# Designing an antibody Fv against elongation factor Tu

The target is elongation factor Tu from a Gammaproteobacteria bacterium, possibly just one domain of it.

Target (residues written without a prefix): MSETEIRSLLQEFASATRTGDFFLDHGTDDFVFIRPSGNPLDAEGFSAMFQSGDLTVHDSELIALERLNFHANIAIAVFTMRGNFTYRGQHNSDTYVATAVLRNIEGEWRFALFQRSAGSTDLSIWKTLAD

Starting Fv (heavy chain H: and light chain L:, each numbered sequentially): VH: EVQLQQSGAELVKPGASVKLSCTASGFTLTYNLMHWVKQRPEQGLEWIGRIHARKMLIKYDPKFQGKATITADTSSNTAYLQLSSLTSEDTAVYYCARLSRRNYWGQGTTLTVSS VL: DIVLTQSQKFMSTSVGDRVSVTCKASQNLYKAVAWYQQKPGQSPKALIYSGSLRHSGVPDRFTGSGSGTDFTLTISNVQSEDLAEYFCQQTYSDIPTFGGGTKLEIK

Folding the sequences together gives this model.
Amino acid sequence: MSETEIRSLLQEFASATRTGDFFLDHGTDDFVFIRPSGNPLDAEGFSAMFQSGDLTVHDSELIALERLNFHANIAIAVFTMRGNFTYRGQHNSDTYVATAVLRNIEGEWRFALFQRSAGSTDLSIWKTLAD
Amino acid sequence: EVQLQQSGAELVKPGASVKLSCTASGFTLTYNLMHWVKQRPEQGLEWIGRIHARKMLIKYDPKFQGKATITADTSSNTAYLQLSSLTSEDTAVYYCARLSRRNYWGQGTTLTVSS
Amino acid sequence: DIVLTQSQKFMSTSVGDRVSVTCKASQNLYKAVAWYQQKPGQSPKALIYSGSLRHSGVPDRFTGSGSGTDFTLTISNVQSEDLAEYFCQQTYSDIPTFGGGTKLEIK
Repeated sequence: MSETEIRSLLQEFASATRTGDFFLDHGTDDFVFIRPSGNPLDAEGFSAMFQSGDLTVHDSELIALERLNFHANIAIAVFTMRGNFTYRGQHNSDTYVATAVLRNIEGEWRFALFQRSAGSTDLSIWKTLAD
Repeated sequence: EVQLQQSGAELVKPGASVKLSCTASGFTLTYNLMHWVKQRPEQGLEWIGRIHARKMLIKYDPKFQGKATITADTSSNTAYLQLSSLTSEDTAVYYCARLSRRNYWGQGTTLTVSS
Repeated sequence: DIVLTQSQKFMSTSVGDRVSVTCKASQNLYKAVAWYQQKPGQSPKALIYSGSLRHSGVPDRFTGSGSGTDFTLTISNVQSEDLAEYFCQQTYSDIPTFGGGTKLEIK
């Protein structure tokens, strides 16, 4: 089922981001990753960020799939992730919300866009989607 | 149906080079990484490297730089592994593989380097 | 290099038994471990990723557990077709490495 496949992809992203190759393997040719700063990366740029040593993701977890909408061969997912990472020597954990747009290409769902919001270590001030 | 079909067994002399092939069906190399893995009975599995064929992004384990050359041809949906300056240490089974949650391995190609 | 040690090179069991294959890492991998099965004369087959998640089509009797440096593949209700070699793999670094393997024999 398509929802199960999208959830599995998000779980695989969580487990695979340590190498940085995830979007080379699961992205569209024109894939874009939008960082919290607004600065975009293509799949190669995302991979290079890990290879440079500026970012190491130690652990990551899909916390919740908040929204999932399908329109023809397009899926739009809004989800919450937890990251445990070291950035430029500083070890951090945060929780963030992201949006992904996926396209079904040759029977496989692939990321066309992944936009990550800024994360937080303090979730007490966050509101959930639709109560 | 996903399949990775590898070229047949090779018997070669030390010092020669060999080019092994891996043709994918059921998915395209255009959107996917292809990996190469070496297996010897006593040394187990060793990752050689991977390629993104369309973007020409190639990564090797440093142990195989200079030994291995990975290439691909998206029009034939085929990846290649070239091994140079062959020695007895290169005698192994070589696999192409898709290594992620979409995990598929070819049947392997046996390479024997013998005088 | 991240070294994965499978201390048992050989294990023997019987149909219906429960057996555990262990893998010890030289550093904290969090959950970044995969498990593979290789039957005699066949290519490797992926069983587990991310420490405990089963690949599609893998029977429920295969379970992965552990985190940090100690990881386990458990096979419950062992079947005769489980005769194989089992490898752990780390996916923590961008150059994956494999354990040395554990050969499981079925009596």

All structures and binding effects here are computed estimates that would have to be confirmed by experiment.

## Mutant 1

Combining H:L33W and H:R98S is predicted to weaken binding greatly relative to the starting Fv, our initial template. In the template, H:Leu33 nestles against Asp21, Leu24 and Asp25, while H:Arg98 forms a salt bridge with Glu108. The mutant cannot be placed reliably on the target. Tryptophan may be too bulky for that spot, and serine cannot supply the charge pair, so either could be responsible. The template stays.

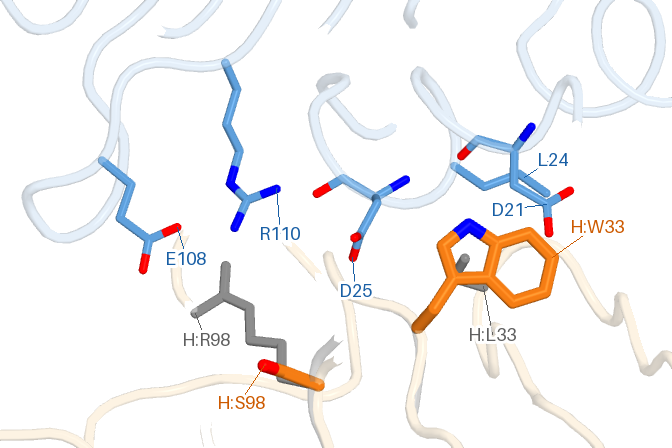
H:L33W and H:R98S overlaid on the template's pose near Asp21, Leu24, Asp25, Glu108 and Arg110, with old side chains gray, new ones orange and target residues blue. Here and below, any dashes link polar atoms that lie close in one sampled model; a bond that most other predictions lack is treated as absent in the text.

## Mutant 2

Following H:R101S and L:S93D, the target should be bound better than by the template. H:Arg101 lies along the helix bearing Ser8, Leu9 and Glu12 and pairs with Glu5. Serine gives that up, but keeps the backbone hydrogen bond to Glu12 and adds one from its hydroxyl. L:Asp93 only grazes Arg18 and Thr19. A short donor may suit Glu12, though a favorable charge near Arg18 could also contribute. This becomes the template.

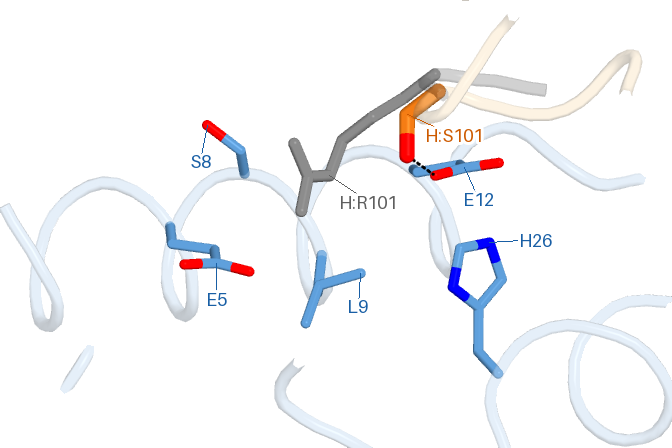
H:R101S beside Glu5, Ser8, Leu9 and Glu12.

## Mutant 3

Given H:R50S, H:R54H, H:R102N and L:S50K, the mutant is expected to fall far short of the template. The three arginines form salt bridges: H:Arg50 with Asp21, H:Arg54 with Asp29, and H:Arg102 with Glu5 and Glu108. L:Ser50 hydrogen-bonds to Ser15. No dependable binding mode emerges, plausibly because so much charge pairing with an acidic surface disappears at once. The template is kept.

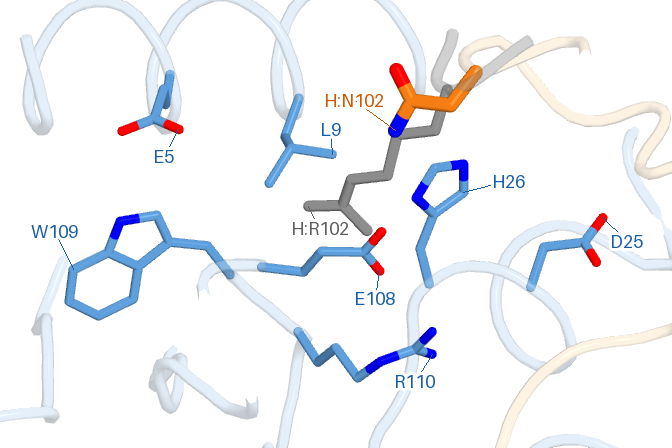
H:R102N with Glu5, His26, Glu108, Trp109 and Arg110.

## Mutant 4

In the H:L57I, L:Y49R mutant, predicted recognition of the target is poorer. Isoleucine touches Leu24 and Glu44 just as leucine does. The framework residue L:Tyr49 rests against Glu12, whereas arginine hydrogen-bonds to Ser8 and makes no salt bridge. Losing the ring against Glu12 is the more visible cost, though it is not isolated. Neither substitution is retained.

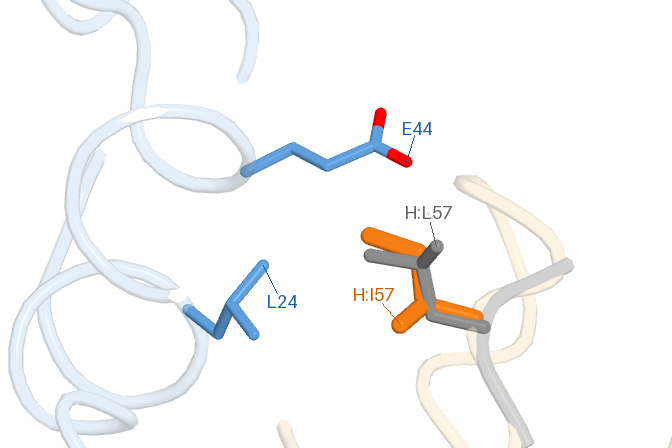
H:L57I next to Leu24 and Glu44.

## Mutant 5

Together, H:Y31F, H:R102S and L:T91I hurt modelled binding severely. H:Phe31 keeps the tyrosine's contacts with Arg110 but loses Asp29 and Ile105. H:Ser102 holds nothing consistently, where arginine reaches Glu5, His26, Glu108 and the Trp109 backbone. L:Ile91 gains packing and a backbone hydrogen bond with Arg18, which probably cannot offset the heavy-chain losses. The template is unchanged.

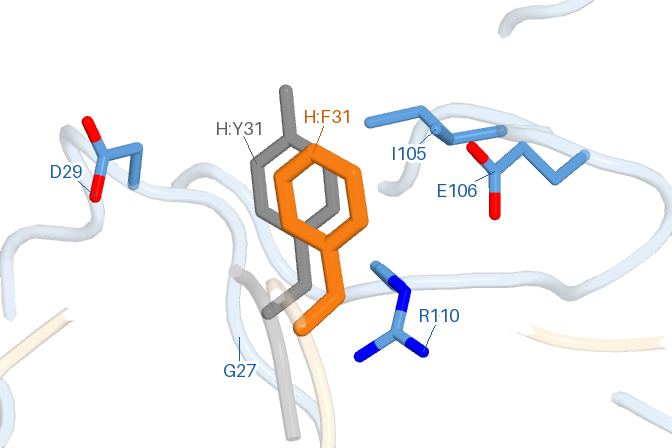
H:Y31F with Asp29, Ile105 and Arg110.

## Mutant 6

Compared with the template, the binder carrying H:R54K, H:R102Y and L:Y30N shows a predicted gain in affinity. H:Lys54 preserves the salt bridge with Asp29. H:Tyr102 gives up arginine's salt bridges, yet hydrogen-bonds to Glu5 and the Trp109 backbone and lies against His26 and Glu108. It also removes a positive charge from beside Arg110, which may help.

L:Asn30 trades tyrosine's packing against His58 for glancing contacts. Elsewhere, L:Leu53 picks up Ser8, while the hydrogen bond from H:Asn32 to Arg110 disappears. The credit cannot be divided, and all three substitutions enter the template.

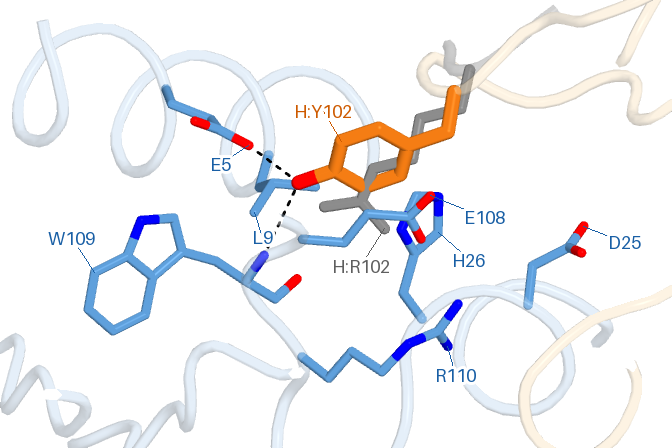
H:R102Y among Glu5, His26, Glu108, Trp109 and Arg110.

## Mutant 7

The computed consequence of H:S101G, H:Y102F, L:A32S and L:L53S is much weaker binding. Glycine loses serine's hydrogen bonding to Glu12. Phenylalanine retains only Glu108, suggesting that the tyrosine hydroxyl helps seat the ring. L:Ser32 gains a hydrogen bond to the Ser15 backbone, but L:Ser53 abandons leucine's packing against Ser8 and Gln11. The grip on this helix appears to loosen at several points, and the template stays.

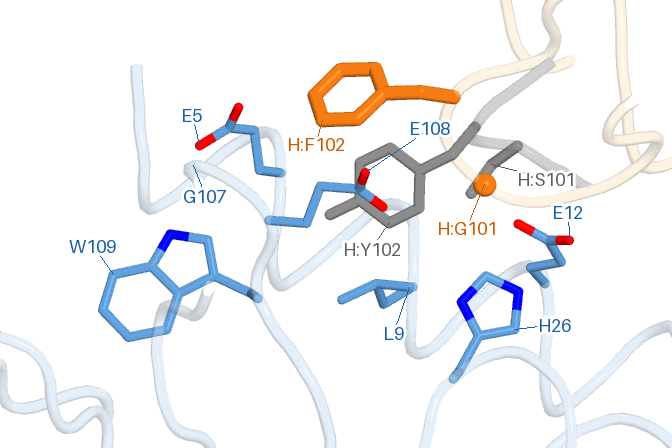
H:Y102F and H:S101G near Glu5, Glu12, His26, Glu108 and Trp109.

## Mutant 8

With H:Y31Q, H:K55Y, H:S100T and L:T91I, the target is predicted to be bound more tightly. H:Gln31 keeps the backbone hydrogen bond to Arg110, and its amide adds one to Asp29. H:Tyr55 covers both Leu24 and Glu44, where lysine touches only Leu24. H:Thr100 meets Asp25 as serine does, and L:Ile91 makes only faint contact.

Nearby, H:Asn32 regains Arg110 and H:Lys54 bonds to the Asp29 backbone, although H:Thr28 releases Glu106. Better hydrogen bonding around Asp29 and broader packing at Leu24 are plausible explanations. This is the new template.

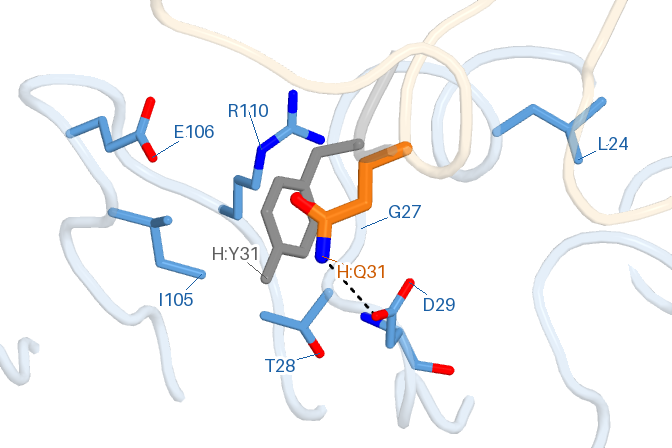
H:Y31Q with Asp29, Ile105 and Arg110.

## Mutant 9

Given H:L33G and H:Y55K, the mutant is expected to bind less well than the template. Glycine keeps the backbone hydrogen bond to Asp25 but has no side chain to lay against Asp21, Leu24 and Asp25. H:Lys55 touches Glu44 alone, and H:His52 loses its bond to the Leu24 backbone. Both substitutions uncover Leu24, a likely cause of the decline. Neither is carried forward.

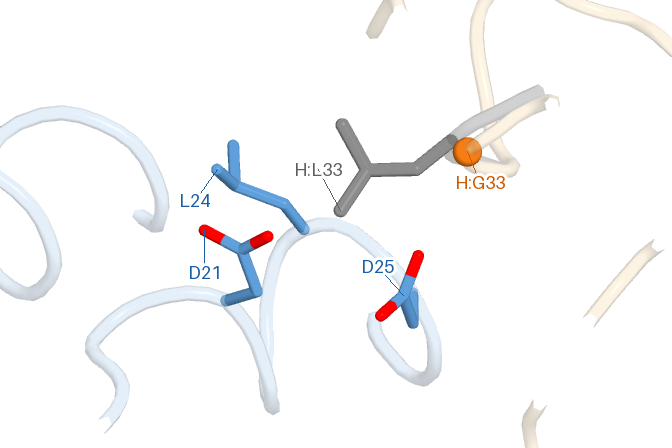
H:L33G beside Asp21, Leu24 and Asp25.

## Mutant 10

For H:R98N with L:D93W, modelled recognition is poorer. H:Asn98 exchanges the Glu108 salt bridge for a hydrogen bond to Asp25. L:Trp93 leans on Arg18, which aspartate only brushes, but removes a complementary charge. The new contacts seem not to repay the electrostatic losses, even with the repulsion from Arg110 relieved. The template stands.

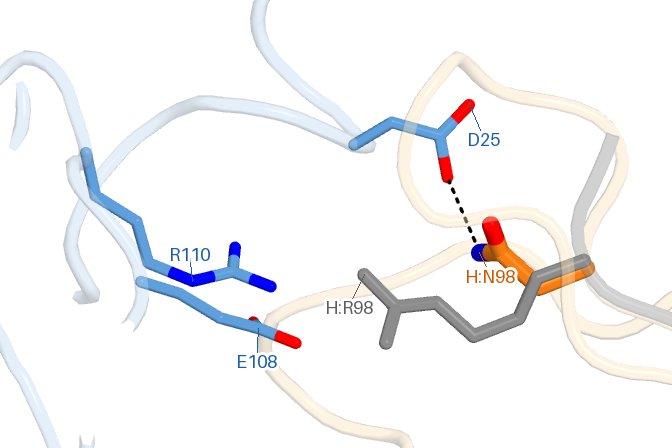
H:R98N with Asp25, Glu108 and Arg110.

## Mutant 11

The combination of H:Y55K, H:S101A and H:Y102H is predicted to hurt binding. H:Lys55 keeps Leu24 but loses Glu44, and H:Ala101 holds Glu12 through its backbone only. H:His102 retains Glu108 without tyrosine's links to Glu5, His26 and Trp109. As in mutant 7, both CDR-H3 hydroxyls go together, so their separate value is uncertain. The template is kept.

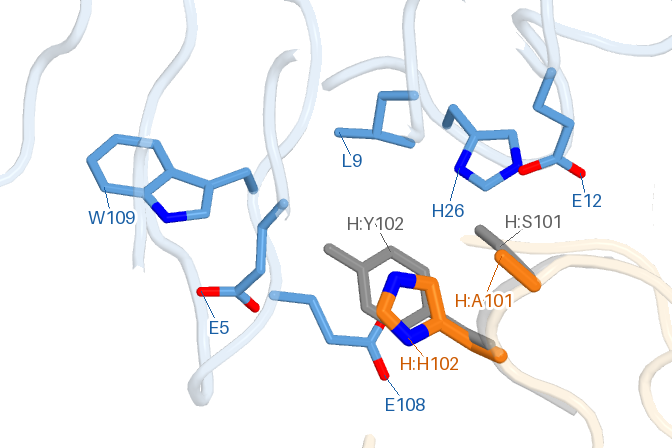
H:Y102H and H:S101A near Glu5, Glu12, His26, Glu108 and Trp109.

## Mutant 12

Relative to the template, the binder carrying H:N32Y, L:N30L, L:I91R and L:D93T shows a computed loss of affinity. H:Tyr32 keeps a hydrogen bond to Arg110 and adds contacts with Asp25 and Glu108, but H:Tyr102 slips off His26. L:Leu30 touches Thr17 and cannot replace the hydrogen bonds that L:Asn30 makes in this template to the Ala16 and His58 backbones. L:Arg91 and L:Thr93 remain peripheral. The lost backbone bonds may outweigh the gains, and the template stays.

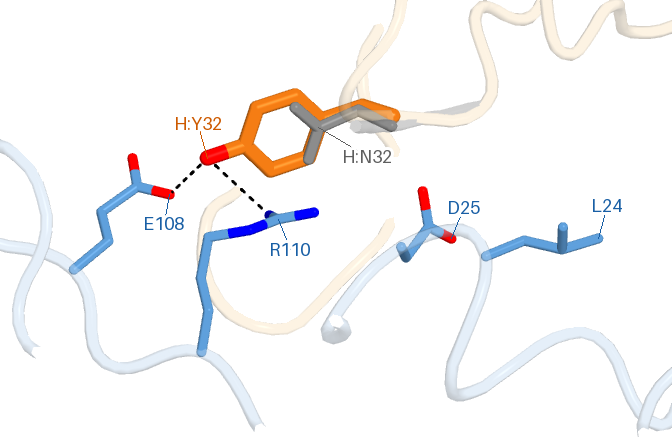
H:N32Y with Asp25, Glu108 and Arg110.

## Mutant 13

The predicted consequence of H:F27E, H:Y55E and L:D93E is sharply weakened binding. In the template, H:Phe27 skims Glu106, H:Tyr55 covers Leu24 and Glu44, and L:Asp93 grazes Arg18 and Thr19. The mutant finds no trustworthy pose. Both heavy-chain substitutions put a carboxylate near a target glutamate, so repulsion is a reasonable guess. None of the three is retained.

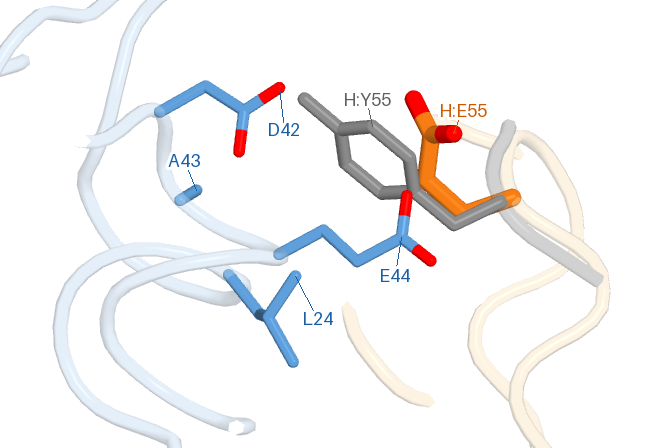
H:Y55E near Leu24, Asp42 and Glu44.

## Mutant 14

Following H:T30F, H:N32G, H:L33Y and H:Y102D, the target is expected to be bound far worse. H:Thr30 is marginal, but the other three residues hold Arg110, the Leu24 patch, and the site between Glu5 and Glu108, respectively. With no reliable complex to inspect, crowding by H:Tyr33 and repulsion of H:Asp102 are only inferences. The template is unchanged.

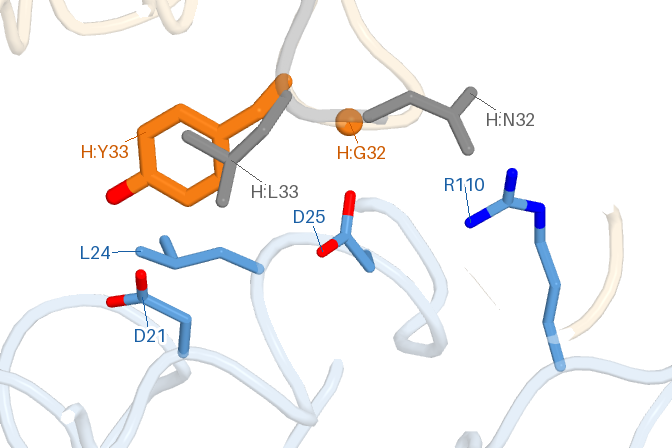
H:L33Y and H:N32G overlaid on the template's pose near Asp21, Leu24, Asp25 and Arg110.

## Mutant 15

Given H:L57M and H:R98F, the mutant is expected to fall short of the template. Methionine keeps leucine's contact with Leu24 and extends to Glu44. H:Phe98 makes no lasting contact, forfeiting the Glu108 salt bridge. That loss recurs in mutant 10, which makes it the likelier cause. The template stays.

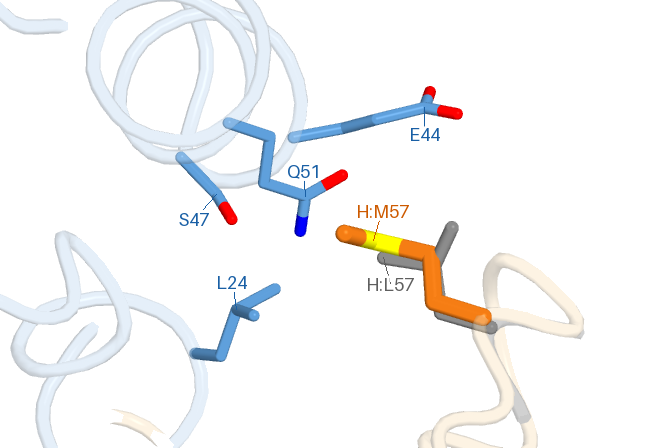
H:L57M with Leu24, Glu44 and Gln51.

## What this target wants from a binder

The best design is mutant 8, which has a confidently modelled interface and is predicted to bind far better than the starting Fv. It carries H:Y31Q, H:R54K, H:K55Y, H:S100T, H:R101S, H:R102Y, L:Y30N, L:T91I and L:S93D.

Final Fv: VH: EVQLQQSGAELVKPGASVKLSCTASGFTLTQNLMHWVKQRPEQGLEWIGRIHAKYMLIKYDPKFQGKATITADTSSNTAYLQLSSLTSEDTAVYYCARLTSYNYWGQGTTLTVSS VL: DIVLTQSQKFMSTSVGDRVSVTCKASQNLNKAVAWYQQKPGQSPKALIYSGSLRHSGVPDRFTGSGSGTDFTLTISNVQSEDLAEYFCQQIYDDIPTFGGGTKLEIK

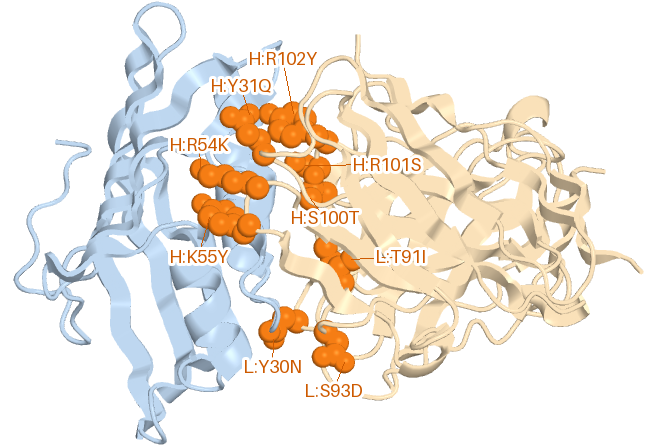
The final complex, with the target pale blue, the binder pale orange and side chains that differ from the start as orange spheres.

Every mutant combines substitutions, so individual preferences are inferred. The predictions favor positive charges paired with specific acids: H:Arg50 with Asp21, H:Lys54 with Asp29, and H:Arg98 with Glu108. Other acids appear well served by neutral donors, namely H:Gln31 at Asp29, H:Ser101 at Glu12, and H:Tyr102 at Glu5, with its ring against His26 and Glu108. H:Asn32 adds a hydrogen bond to Arg110.

Around Leu24, they favor a medium aliphatic side chain at H:33, supported by H:His52, H:Tyr55 and H:Leu57. In the light chain, L:Tyr49 and L:Leu53 cover the helix from Ser8 to Glu12, L:Tyr92 lies along Ala16 to Arg18, and L:Asn30 bonds to the target's backbone.

The predictions disfavor glycine or large aromatics at H:33, removing H:Arg98, stripping the hydroxyls from H:101 and H:102, and placing carboxylates beside the target's glutamates.